# Reading a nanobody interface through its substitutions

Target, a 3-hydroxyacyl-ACP dehydratase from Fulvivirga: MLNGSLYKINTCEDIDDQIEAELTLDQNHPIFEGHFPGQPVLPGVCLLEILKDLLNTYNDTEYVLRDGSNIKYMKMVDPRQSPELTFKINQKAEDDSLQVSATSYMTNGEANFKFKGLFVKE

Starting nanobody: QVQLVETGGGLVQAGGSLRLSCATSGFDIENYISGWYRQAPGKERELVASIFNVDNIKYADSVKGRFTISRDNAKNTISLEMNSLKPDDTAVYYCNIEDFFFLRLLNWGQGTQVTVSS

In silico complex, binder last:
């Protein structure tokens, strides 16, 4: 369970049909104690889980990832240097499917993660 | 199991240069975090340099401008070019590979000794 443990959602707003969510990472979370002595890194799986959690919270629906047609990890996230992430998400619902494109930004404004894919109702 | 073999260590005078190489086998390294770490006697193992997914490179402050990490995905090798070596750089140097998605350590190498004399 990552929301409320690994990260806290500070804001989640709809701005011109784009979801903008700001969150803060818990830099003391055990997940950062991986096999990188002295270099905590947010795992790639966590970025996907955060995206899913944001979509499900915003839509009040249990979507699951069906297809990630384009997933890019561009920068490693060190929570000591980038304690905050901002997700900008575009979604389009079609019946039981949700077409999603999202970009995550680090505290310094650089993009670290881009996603394009399909979620479906569980 | 992934195997990592470090080479290139040795004894060098201060101000000299060495090039470490880490040969990997059993997989393509492109989507993994590759790193060089070092451990001096009585000290914790510390990051020297890491490289992820082409262009994401990080250096310890103590080696910036002197060390260069690189990798050759076609040859599955990770290299560390060390210039302007100082006695404080004396340590065993280890390479490692980690799966970025789950951050699971695939392996450490056996280590190669670098000794910098004054």

The target site comprises loop residues F36, Q39, V41, L42, P43, M74, K75, M76 and Q81, helical G44 and V45, and strand residue Y73. Numbering is sequential along each chain, without an antibody scheme.

All structures and binding effects here are computed, so experiments might show something different. Each mutant is built on the incumbent, the best design so far, and compared with it. The first incumbent is the starting nanobody, which the model cannot place reliably on the target.

## I33L and F102L

Q: What happens with I33L in CDR1 and F102L in CDR3?

A: Predicted binding is essentially unchanged. Both positions stay hydrophobic and the pose stays uncertain, leaving no contacts to interpret. Neither substitution is kept.

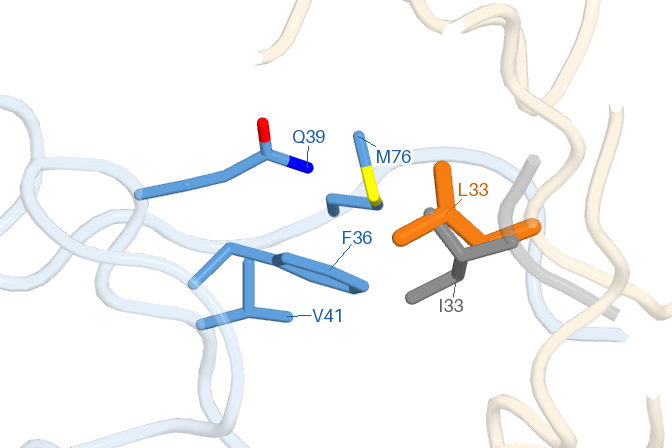
I33L near target F36, Q39, V41 and M76, with the old side chain gray, the new one orange and target residues blue. Here and below, any dashes link polar atoms that lie close in one sampled model; the text goes by what most predictions agree on, which may be fewer bonds.

## S50Q

Q: How does a longer polar side chain, S50Q, fare in CDR2?

A: Predicted affinity stays about level. Glutamine could reach more distant partners than serine, but no dependable pose emerges, and S50 stays.

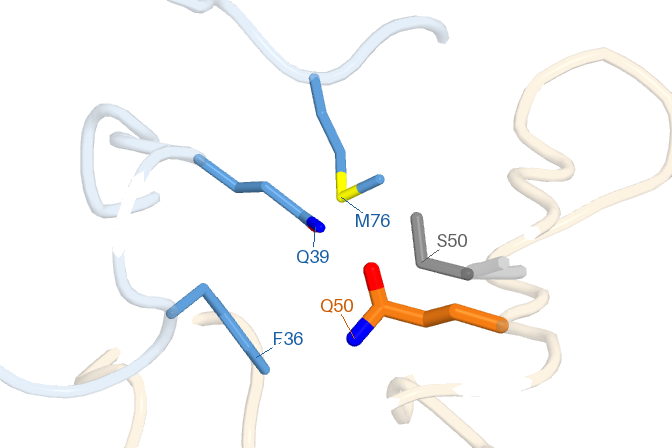
S50Q with target F36, Q39 and M76.

## E98T

Q: What follows when E98T removes a charge from CDR3?

A: Predicted binding is improved, and this mutant becomes the incumbent. A credible pose appears, with T98 against target F36. A small neutral side chain probably suits that aromatic ring better than a carboxylate, which is costly to shield from water.

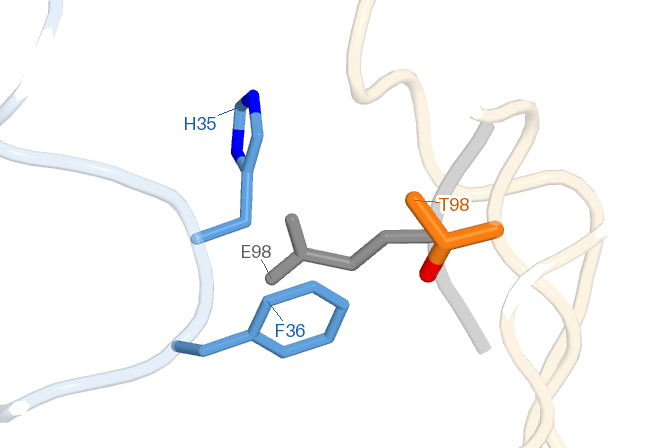
E98T beside target H35 and F36.

## N56D and K58R

Q: What do N56D and K58R do together in CDR2?

A: They are predicted to boost binding greatly, and both are carried forward. Like N56, D56 lies against target K75 and M76 and hydrogen-bonds to the M76 backbone, though the bond to M74 disappears. Where K58 touched target Q39, R58 rests on M76 and bonds to its backbone.

Binder F52 gains contact with target M74 and K75, and binder Y37 with target P37, while binder D55 loses its salt bridge to K75. An acid near K75 and arginine's versatile donor group are both plausible benefits, but their contributions cannot be separated.

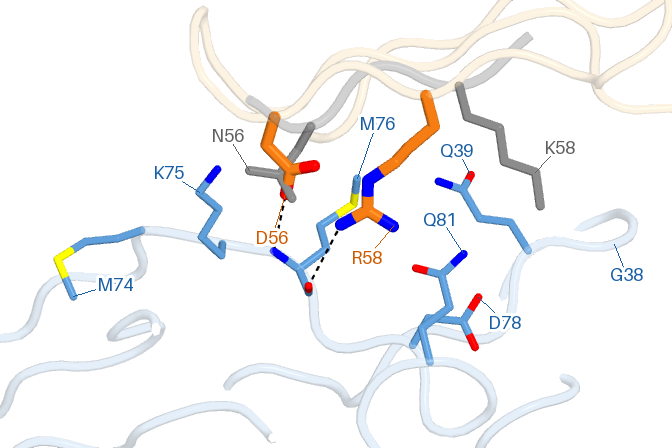
N56D and K58R among target Q39, M74, K75, M76 and D78.

## N53D and D55N

Q: What if N53D and D55N move a negative charge along CDR2?

A: Predicted affinity decreases sharply, so the pair is dropped. N53 hydrogen-bonds to the backbone of target M74, whereas D53 only grazes that residue. N55 preserves the backbone bond to target K75. Aspartate lacks asparagine's donor group, which may explain the loss, although neither substitution is tested alone.

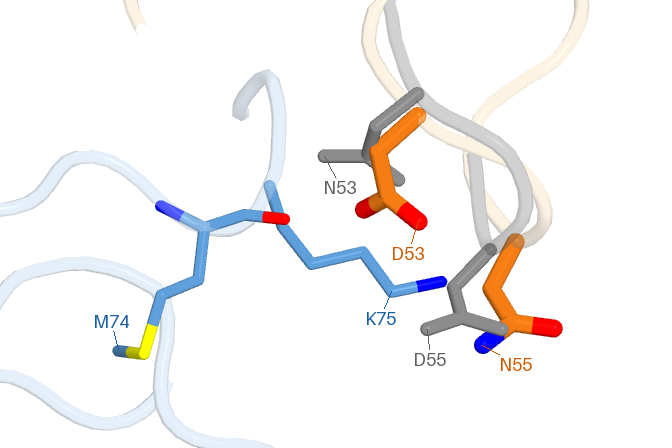
N53D and D55N beside target M74 and K75.

## I57T and F101L

Q: How does the mutant with I57T in CDR2 and F101L in CDR3 compare?

A: It is expected to be a stronger binder and takes over as incumbent. Position 57 has no lasting target contact in either form. L101 retains backbone-to-backbone bonding with target G44 and V45 and still nestles against G44 and Y73, but gives up F101's packing on V45 and L48. Leucine may fit more comfortably, or threonine may help indirectly.

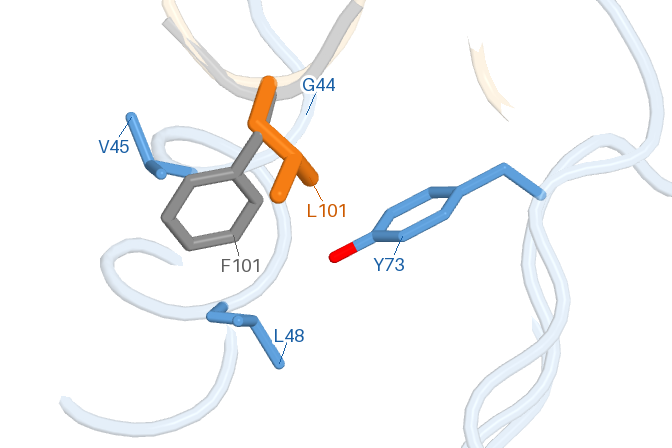
F101L with target G44, V45, L48 and Y73.

## F52L and D56S

Q: What comes of shrinking CDR2 side chains with F52L and D56S?

A: Predicted binding is greatly reduced, and the incumbent stands. L52 touches the same target stretch as F52, Y73 through M76. S56 keeps the bond to the M76 backbone but no longer packs there. Binder R58 shifts its bond from target M76 to P40, and binder S50 lets go of target Q39. Losing the ring, the charge or both may unsettle the loop.

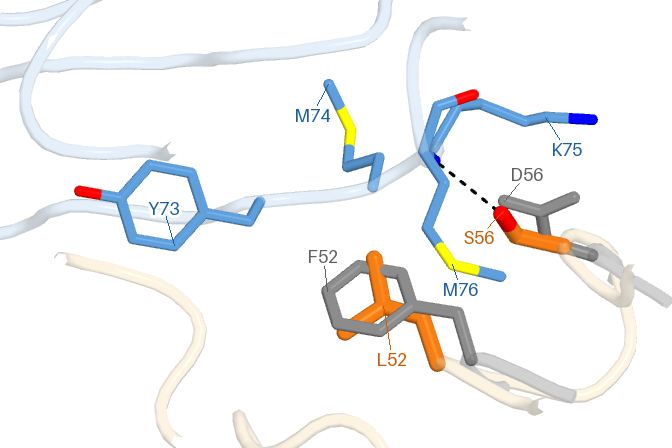
F52L and D56S along target Y73, M74, K75 and M76.

## I33V and D55R

Q: What is the effect of I33V in CDR1 with D55R in CDR2?

A: The pair is predicted to weaken binding and is set aside. The shorter V33 still reaches target M76 but loses V41. R55 makes no stable contact, forfeiting D55's backbone bond to target K75. Poorer hydrophobic filling or repulsion from that lysine could be responsible.

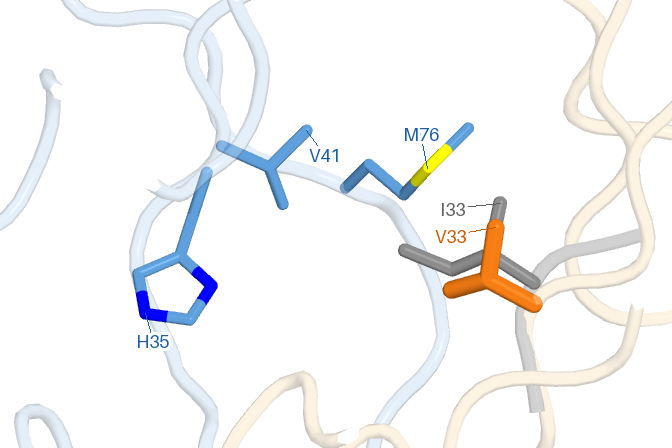
I33V near target H35, V41 and M76.

## D56A

Q: What happens when D56A trims this CDR2 side chain to a methyl group?

A: Predicted affinity decreases steeply, so D56 stays. Alanine merely brushes target M74 and M76, losing aspartate's contact with K75 and its bond to the M76 backbone. Binder D55 also loses its bond to K75, suggesting that D56 helps position its neighbours.

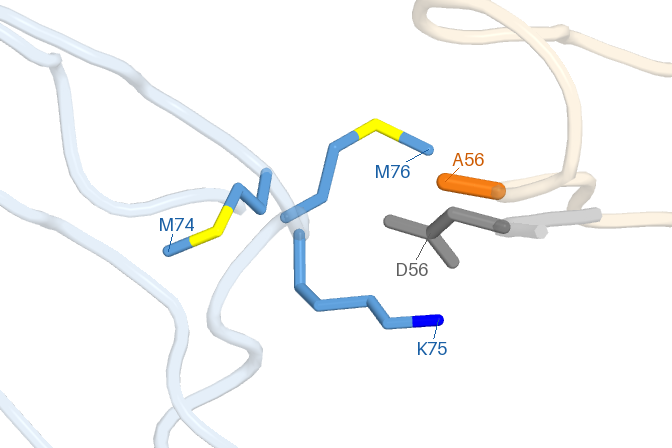
D56A beside target M74, K75 and M76.

## F100G and L105N

Q: How does CDR3 respond to F100G and L105N?

A: This mutant is expected to be a much weaker binder and is discarded. G100 keeps the backbone bond with target G44, but F100's packing against V41, G44, Y73 and M76 vanishes. Position 105 has no persistent target contact before or after. The missing ring is the likelier cause, though it is not isolated.

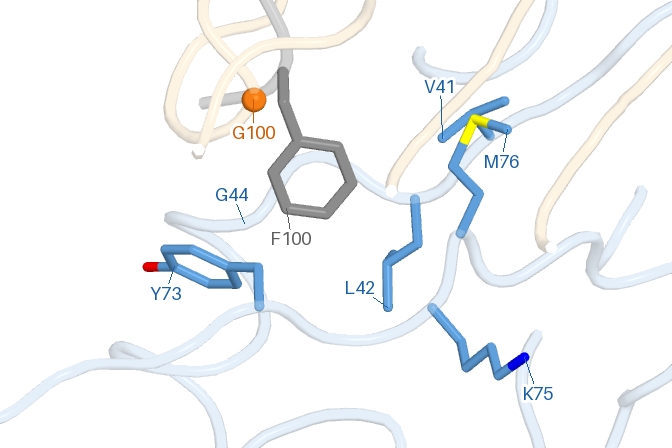
F100G with target V41, L42, G44, Y73, K75 and M76.

## D28T

Q: What does exchanging an acid for threonine, D28T, do in CDR1?

A: It is predicted to strengthen binding and joins the incumbent. Neither residue settles against the target. Binder N31 now meets target Y73, while binder D56 stops packing on M76. An indirect effect on CDR1's shape is possible, but the contacts offer no firm explanation.

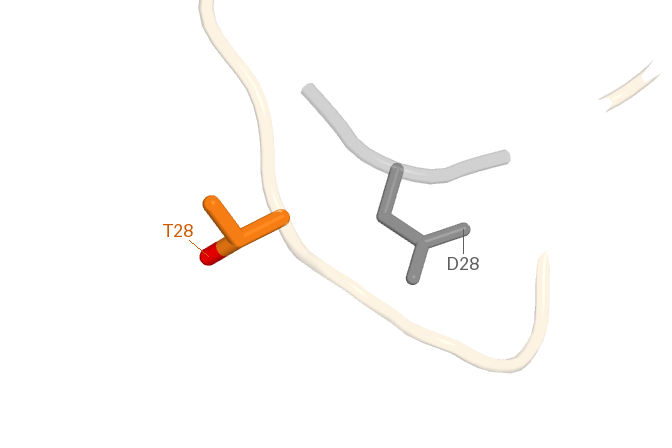
D28T, with no target residue close enough to be drawn.

## T98I

Q: What if T98I makes this CDR3 position more hydrophobic?

A: Predicted binding is about the same, and T98 remains. Isoleucine leans on target F36 as threonine does, while binder I33 loses touch with that ring. Either neutral, branched side chain seems acceptable here.

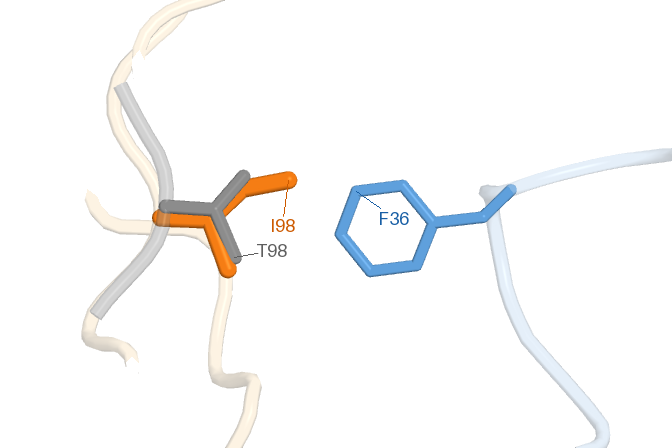
T98I beside target F36.

## F52M

Q: How does a flexible side chain, F52M, compare with the ring in CDR2?

A: It is predicted to diminish binding severely, so F52 stays. M52 contacts target Y73, K75 and M76 but misses M74, and binder R58 and F100 both stop packing on M76. A rigid, flat ring may organize this patch better than an aliphatic chain, which would also fit the earlier mutant containing F52L.

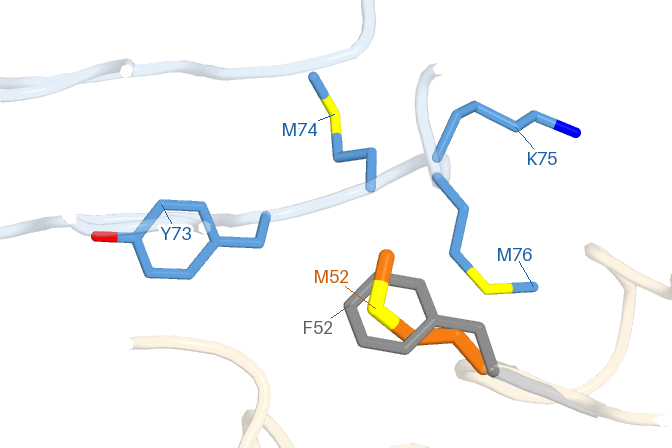
F52M along target Y73, M74, K75 and M76.

## R58M

Q: What results from R58M, a long but uncharged replacement in CDR2?

A: Predicted affinity decreases, and R58 is retained. Methionine lies against target Q39, M76 and D78 but cannot reproduce arginine's hydrogen bond to the M76 backbone. Binder F100 also slips off target V41. Packing alone apparently does not replace the polar anchor.

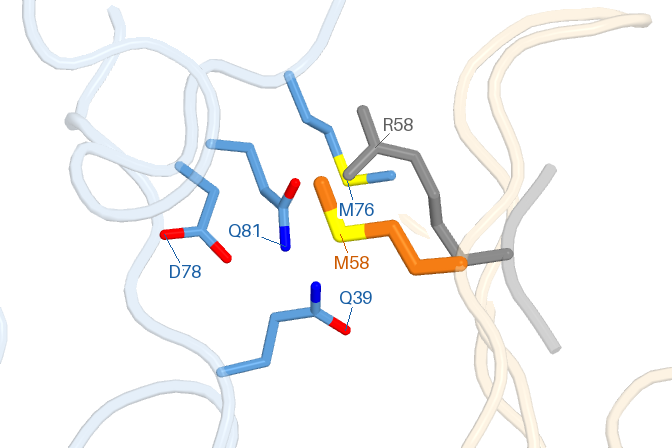
R58M among target Q39, M76, D78 and Q81.

## D56G

Q: What if D56G removes this CDR2 side chain altogether?

A: Predicted binding is strongly reduced, and the incumbent holds. G56 loses target K75 and scarcely reaches M76, whose backbone is no longer bonded by either position 56 or binder R58. Binder D55 trades its backbone bond to K75 for a salt bridge, which apparently cannot compensate.

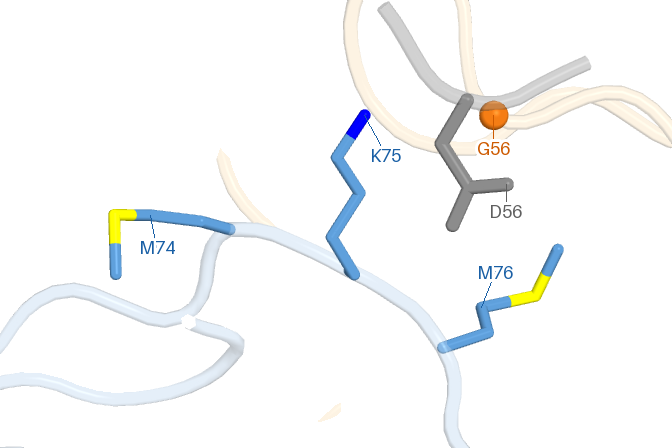
D56G near target M74, K75 and M76.

## D56E

Q: How does a longer acid, D56E, fare at the same position?

A: The mutant is expected to be a far weaker binder and is not kept. E56 touches target K75 and M76 but lacks aspartate's bond to the M76 backbone, and binder D55 loses its bond to K75. Since the charge is preserved, side-chain length probably matters.

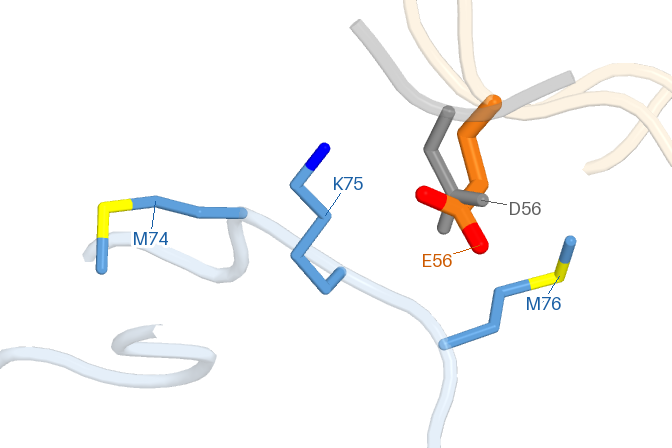
D56E near target M74, K75 and M76.

## N31G and L101I

Q: What follows from N31G in CDR1 and L101I in CDR3?

A: Predicted binding is reduced, and both are dropped. Glycine gives up N31's contact with target Y73. I101 maintains backbone bonding with target G44 and V45 and still touches Y73, but its packing moves from G44 to V45. Either the lost CDR1 contact or isoleucine's different branching could account for the result.

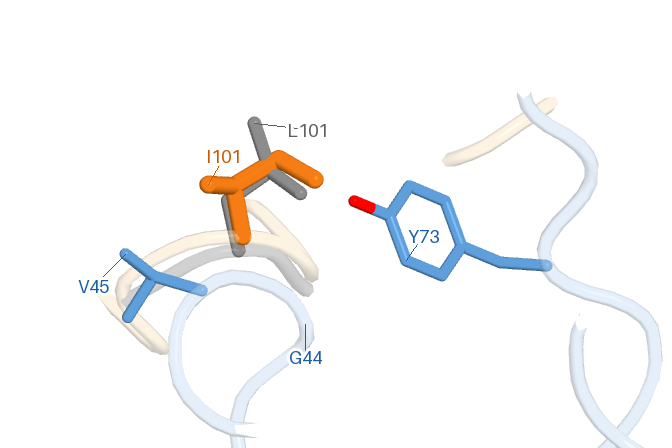
L101I with target G44, V45 and Y73.

## S50T and R58M

Q: What happens when S50T accompanies R58M in CDR2?

A: Predicted affinity decreases heavily, leaving the incumbent in place. T50 loses serine's hydrogen bond to target Q39 and only skims Q39 and M76. M58 touches both but again lacks the M76 backbone bond. The drop exceeds that for R58M alone, suggesting that threonine's extra methyl group misplaces its hydroxyl.

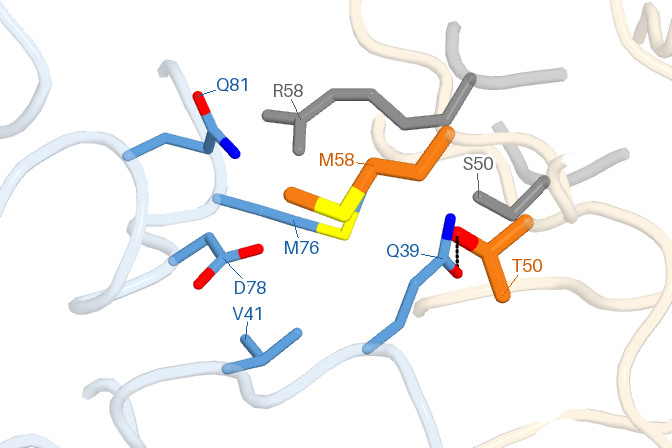
S50T and R58M among target Q39, V41, M76, D78 and Q81.

## D56Y

Q: What does an aromatic side chain, D56Y, do in CDR2?

A: It is predicted to weaken binding substantially, so D56 remains. Y56 lies against target K75 and M76 and even preserves the M76 backbone bond. However, binder R58 exchanges its own M76 bond for a salt bridge with target D78, and binder D55 loses its bond to K75. Across the variants, aspartate's compact shape and charge together seem to support the surrounding network best.

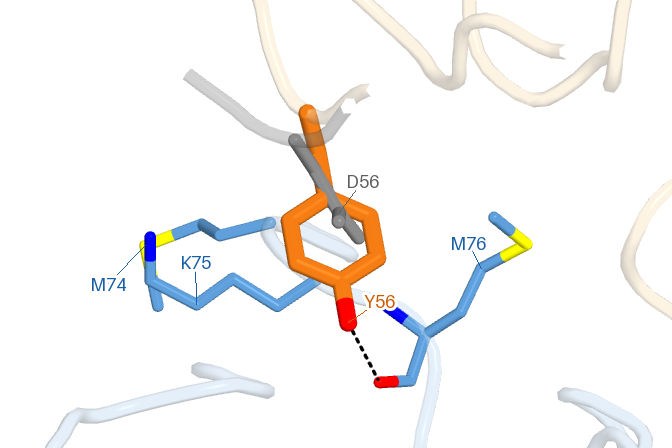
D56Y beside target M74, K75 and M76.

## What this target wants from a binder

The best design carries D28T, N56D, I57T, K58R, E98T and F101L. It has a confidently modelled interface and is expected to be a much stronger binder than the start.

Final nanobody: QVQLVETGGGLVQAGGSLRLSCATSGFTIENYISGWYRQAPGKERELVASIFNVDDTRYADSVKGRFTISRDNAKNTISLEMNSLKPDDTAVYYCNITDFLFLRLLNWGQGTQVTVSS

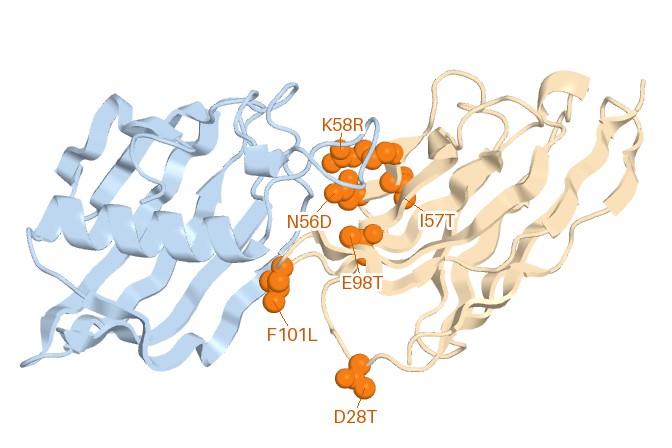
The final complex, with the target pale blue, the binder pale orange and side chains that differ from the start as orange spheres.

The predictions favor a CDR2 matched to the target's Y73–M76 stretch. This means an aromatic ring at binder position 52, aspartate at 56, and arginine at 58 bonding to the M76 backbone. Binder N53, D55 and S50 add hydrogen bonds to target M74, K75 and Q39, respectively, though the evidence for keeping them in this pose comes from paired substitutions.

In CDR3, they favor a neutral side chain at 98 against target F36, with F100 and L101 combining hydrophobic packing and backbone bonding around target G44, V45 and Y73. Binder F102 and L103 extend this nonpolar surface. In CDR1, N31 touches target Y73, I33 covers F36 and M76, and threonine is preferred to aspartate at 28.

The predictions argue against replacing D56, even with glutamate, and against methionine at 52 or 58, glutamate at 98, and probably glycine at 100. Touching the same target residues is not enough when a substitution disturbs the hydrogen bonds around it.